The target was a bacterial plasmid stabilization protein, possibly a single domain of it, and the binder was a nanobody. The site lay on the target's N-terminal strand and the helices beside it.

Target sequence: MRLVITEKAEKDLAGLDRRTSQRIRDAFDVMITNVNMVDLKKLKGTRDRWRLRVGDYRVLLQIVGDEATVYALRVKHRKEAYK

Starting nanobody: QVQLVESGGGLVQAGGSLRLSCAASGRTFSIRIVGWFRQAPGKEREIVGAIRWISGRTYYADSVRGRVTISRDYAQNTVYLQMNSLKPEDTAVYYCAAVNPSIYTSELTDSDFDYWGQGTQVTVSS

Nothing was measured in the laboratory: every structure was predicted, and every outcome is a computed ranking of the interface. Residues are numbered sequentially along each chain, without an antibody scheme. Each mutant was made from, and compared with, the best design up to that point, called the template.

In the starting complex, the binder's CDR3 ran along the target strand, with S102, Y104 and S106 making backbone hydrogen bonds to target I5, L3 and M1, respectively. The Y104 ring lay among target L3, I5, R25, F28, D29 and I32. Binder R32 and R52 formed salt bridges with target D29, and binder D112 with target R2.

The mutant carrying I54D and T109I ranked higher and became the template. Neither isoleucine 54 in CDR2 nor threonine 109 in CDR3 had held a lasting contact. Afterwards D54 only grazed target Q22, I109 made no stable contact, and binder I103 lost its packing against target R2. The contacts did not explain the gain.

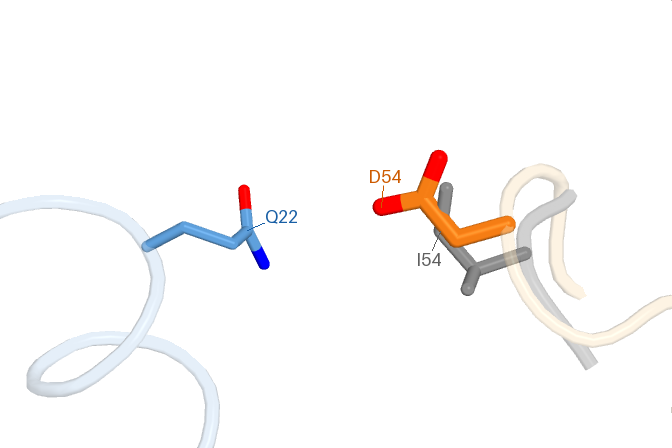
I54D is shown near target Q22, with the old side chain gray, the new one orange and target residues blue. These views use one predicted model apiece and draw its polar contacts as dashes; a bond that most other predictions lack is treated as absent in the text.

Y104R with T105M ranked far lower, and no reliable complex was predicted. Binder T105 had only brushed the target, whereas Y104 had occupied a largely hydrophobic patch. A charged arginine would plausibly suit that patch poorly, especially beside target R25, although the two mutations were not separated.

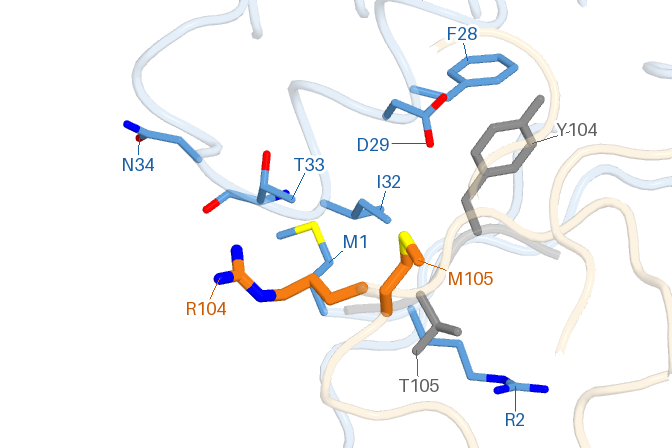
Y104R and T105M are overlaid on the template's pose, with target M1, R2, F28, D29, I32, T33 and N34.

L108Y ranked higher and was kept. This CDR3 position had no persistent contact as either leucine or tyrosine, so the effect was presumably indirect. Binder R32 switched its salt bridge from target D29 to E10, binder R57 paired with D29, and binder S106 lost its hydrogen bonds to target M1.

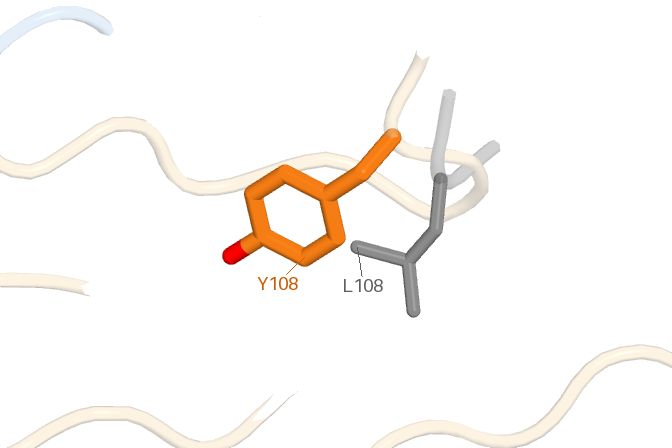
L108Y is shown, with no target residue near enough to draw.

Combining R52H with Y104F gave a mutant that ranked far lower and could not be placed with confidence. Binder R52 had paired with target D29, which a shorter, mostly neutral histidine is less able to do. Phenylalanine preserved the ring at 104 but removed its hydroxyl. Either change could have been responsible.

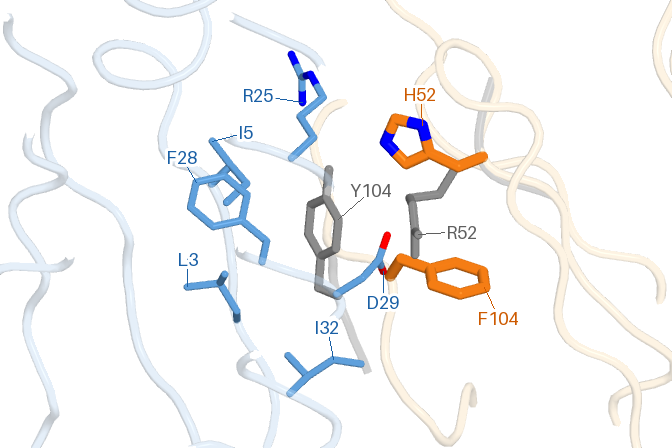
Y104F and R52H are overlaid on the template's pose, with target L3, I5, R25, F28, D29 and I32.

Y59A with E107D ranked higher, giving a new template. Position 59 in CDR2 stayed out of contact, and the backbone hydrogen bond from binder E107 to target R2 was absent with D107. Binder F29 now met target R18 and binder T105 bonded to the backbone of target M1, while the salt bridges of binder R32 and R57 disappeared. This mixed exchange offered no clear explanation.

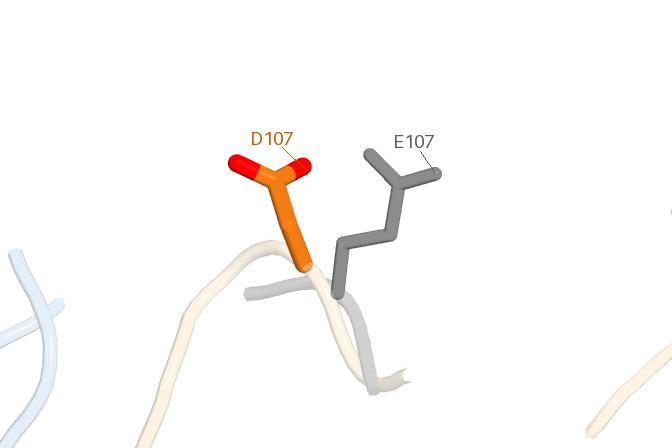
E107D is shown, with no target residue within drawing range.

P101V left the ranking essentially unchanged and was not kept. The CDR3 proline had lightly touched target I5, E10 and R25, and the valine rested against target E7. Binder R32 regained its salt bridge to target E10 but approached the like-charged R25, and the recent contacts of binder F29 and T105 were lost. Gains and losses may have cancelled.

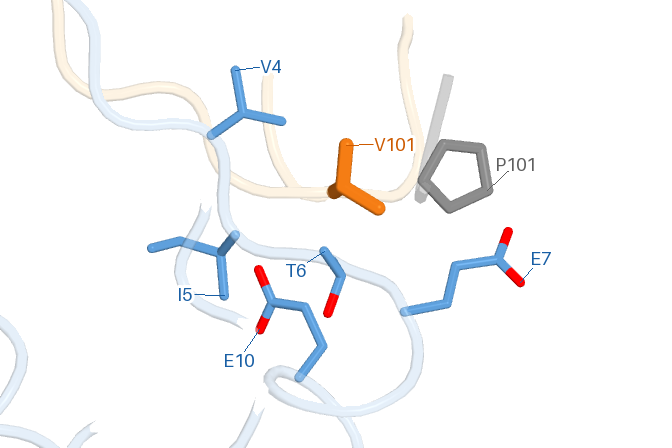
P101V is shown with target V4, I5, T6, E7 and E10, the old binder overlaid on the new pose.

T105S with S106Q also ranked about level, so the template stood. Serine 105 gave up the threonine's hydrogen bond to target M1 and its packing against target R2. Glutamine 106 bonded to the backbones of target M1 and I32 and lay against I32, where the serine had hardly reached. One position apparently compensated for its neighbor.

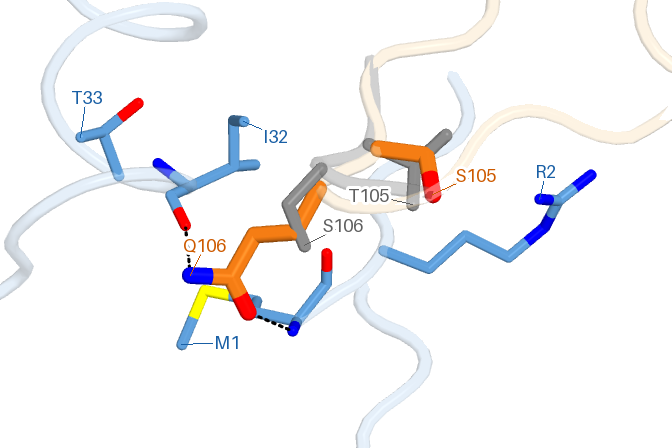
S106Q and T105S are shown with target M1, R2, I32 and T33.

The triple mutant S55D, P101V and S106Q ranked higher and replaced the template. In CDR2, where S55 had made no regular contact, D55 hydrogen-bonded to target Q22, despite lying near the like-charged target D29. Binder D54 gained a salt bridge to target R25, while also approaching target E10. V101 and Q106 touched the target only lightly. The new polar contacts of CDR2 were a plausible source of the gain, but S55D was never tested alone.

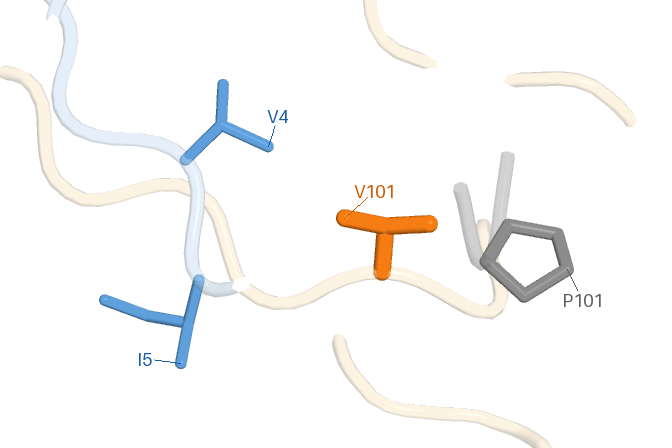
P101V is shown with target V4 and I5, the old binder overlaid on the new pose.

R52K with T105V ranked lower. Lysine kept the positive charge but not the salt bridge to target D29. Valine, which resembles threonine without the hydroxyl, still lay against target R2 but lost the hydrogen bond that T105 made to it in this template. Binder D54 and D55 also lost their bonds to target R25 and Q22. These combined polar losses may account for the decline.

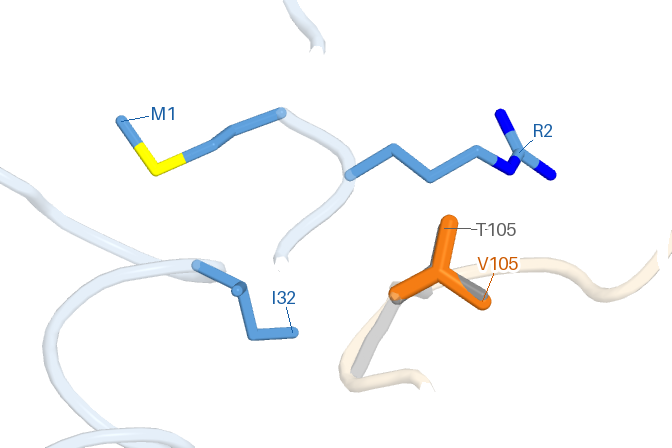
T105V is shown with target M1, R2 and I32.

S102R with Y104V ranked far lower, although both CDR3 positions retained their backbone hydrogen bonds. R102 replaced the serine's hydrogen bond to target E10 with a salt bridge, but placed its charge near target R25. The small V104 no longer reached target I5 or R25, and binder D54 lost its salt bridge to R25. Poorer filling of the patch and charge repulsion were both likely contributors.

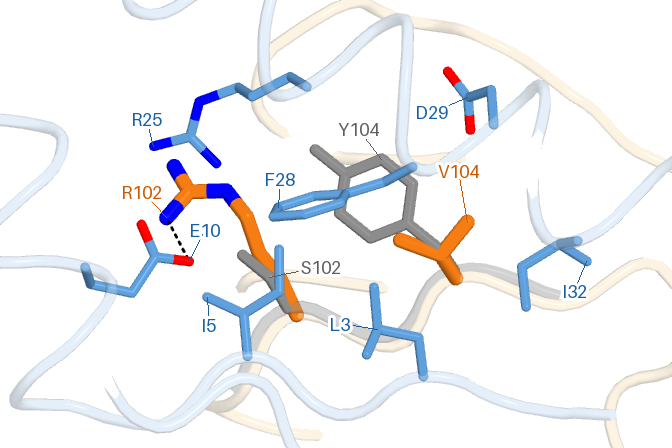
Y104V and S102R are shown with target L3, I5, E10, R25, F28, D29 and I32.

V99A made no appreciable difference to the ranking and was set aside. Neither side chain at this CDR3 position engaged the target, consistent with a tolerant position outside the interface.

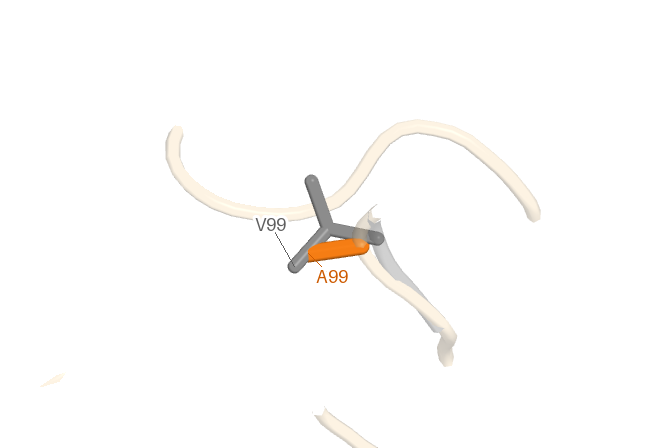
V99A is shown, with no target residue close enough to include.

With Y104L and I109A, the design ranked far lower and its placement was uncertain. Binder I109 had merely skimmed target R2, whereas Y104 had filled the patch and hydrogen-bonded to target R25. Leucine is hydrophobic but lacks tyrosine's reach, flat ring and hydroxyl, which made Y104L the likelier cause.

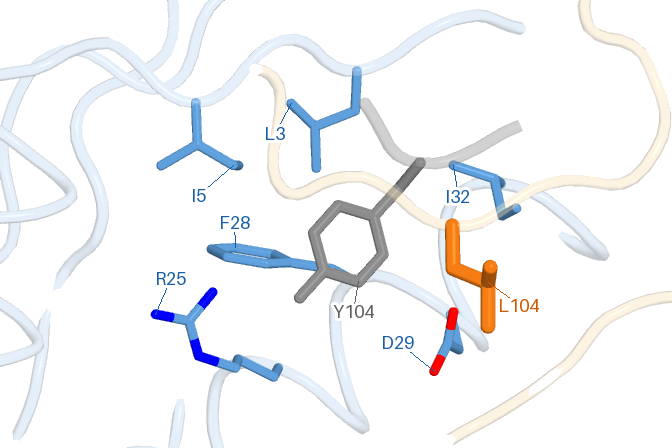
Y104L is overlaid on the template's pose, with target L3, I5, R25, F28, D29 and I32.

D107G with D112R ranked far lower, again without a dependable predicted complex. In the template both aspartates engaged target R2, D107 by a backbone hydrogen bond and D112 by a salt bridge. Reversing the charge at 112 would be expected to repel R2, and glycine may have loosened the loop.

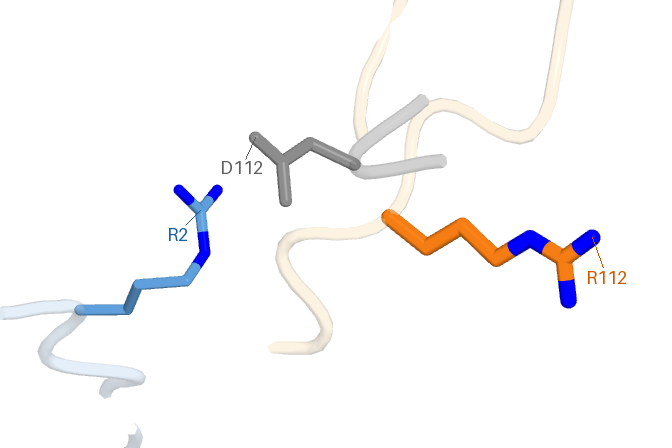
D112R is overlaid on the template's pose, with target R2.

The mutant combining I33M, R52H, A59Y and V99A ranked higher and was carried forward. Positions 33, 59 and 99 were out of contact before and after, and H52 gave up the salt bridge to target D29. Elsewhere, binder R57 settled against target R25, binder V101 against target V4, and binder T105 bonded to the backbone of target M1. Binder Y104 lost contact with target R25, and binder D55 its bond to target Q22. No single mutation could be credited, but the salt bridge from position 52 was evidently dispensable here. That suggested other changes had contributed to the earlier declines with R52H and R52K.

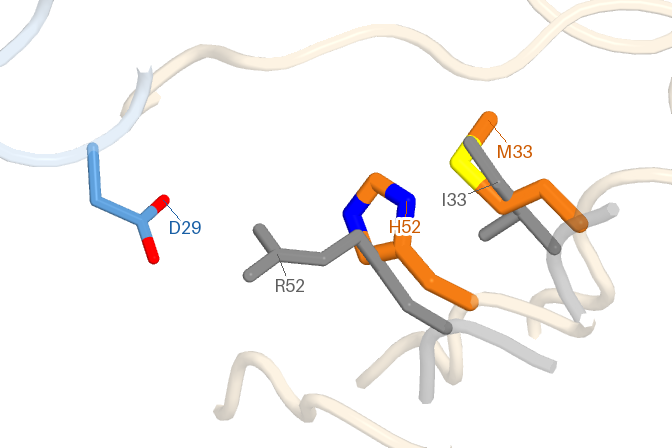
R52H and I33M are shown with target D29.

D55L with Y104W ranked far lower. Leucine 55 lay against target R25, which the aspartate had only grazed. Tryptophan 104 kept the backbone bond to target L3 and extended its packing to L3 and R25. However, the salt bridges from binder D54 to target R25 and from binder R57 to target D26 were lost. The added hydrophobic bulk may have displaced these charge pairs without making up for them.

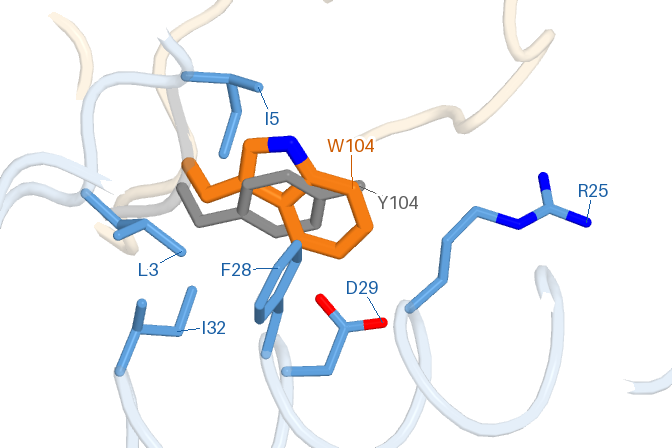
Y104W is shown with target L3, I5, R25, F28, D29 and I32.

R57F with S102D ranked far lower, and the prediction gave no trustworthy arrangement. Phenylalanine could not reproduce the salt bridges from binder R57 to target D26 and D29. Aspartate at 102 would put a negative charge beside target E10, the serine's hydrogen-bond partner. Both changes probably conflicted with the acidic side chains of the site.

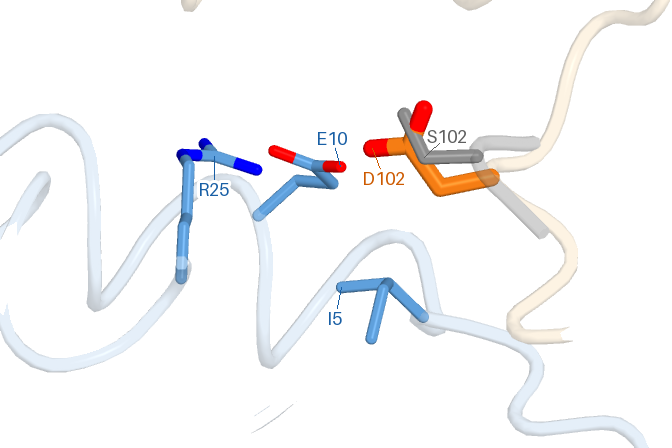
S102D is overlaid on the template's pose, with target I5, E10 and R25.

D54E, S102I, Y104N and D107I together ranked far lower, leaving the binder's position unresolved. The mutations lengthened the partner of target R25, removed the hydroxyl that bonded to target E10, put a small polar residue in the hydrophobic patch, and altered a residue whose backbone bonded to target R2. Their separate effects could not be distinguished.

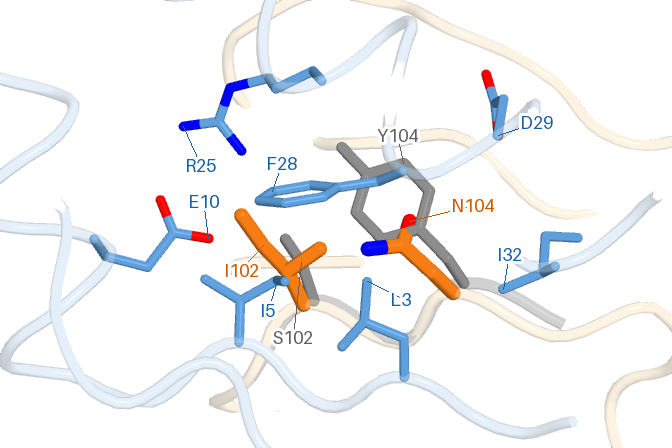
Y104N and S102I are overlaid on the template's pose, with target L3, I5, E10, R25, F28, D29 and I32.

The best design overall was the template produced by I33M, R52H, A59Y and V99A. It ranked far higher than the starting nanobody, and its interface was predicted with confidence. It differed from the start by I33M, R52H, I54D, S55D, V99A, P101V, S106Q, E107D, L108Y and T109I, with position 59 restored to tyrosine.

Final sequence: QVQLVESGGGLVQAGGSLRLSCAASGRTFSIRMVGWFRQAPGKEREIVGAIHWDDGRTYYADSVRGRVTISRDYAQNTVYLQMNSLKPEDTAVYYCAAANVSIYTQDYIDSDFDYWGQGTQVTVSS

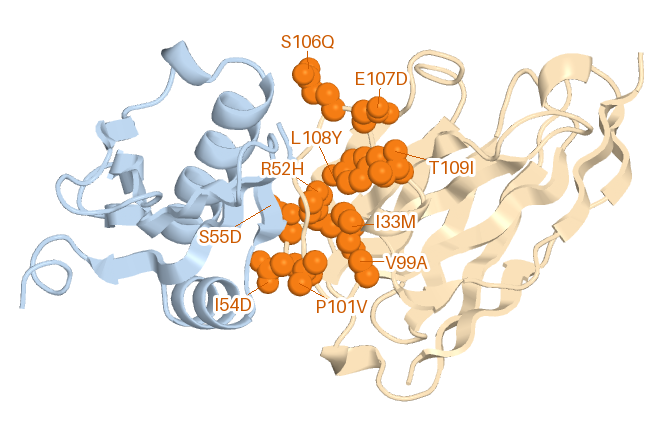
The whole final complex is shown with the target pale blue, the binder pale orange and side chains that differ from the start as orange spheres.

For this target, the predictions favored a CDR3 paired with the N-terminal strand through backbone bonds from binder 102 to target I5 and from binder 104 to target L3. They favored tyrosine at 104, lying against target I5, F28, D29 and I32, and a small, neutral serine at 102 bonding to target E10. Every mutant that replaced either residue ranked far lower, though each also carried other mutations. Binder T105 and V101 supported this segment through contacts with target M1, R2 and V4, although both positions tolerated some change.

Around that core, the predictions favored complementary charges: aspartate at binder 54 for target R25, arginine at 57 for target D26 and D29, and aspartate at 112 for target R2. Position 52 did not need to stay positively charged, and several gains came from positions without direct contacts. The changes to avoid, on this computed evidence, were replacing Y104 even with another aromatic residue, adding charge or bulk at 102, placing a positive charge opposite target R2, and trading the CDR2 salt bridges for hydrophobic packing.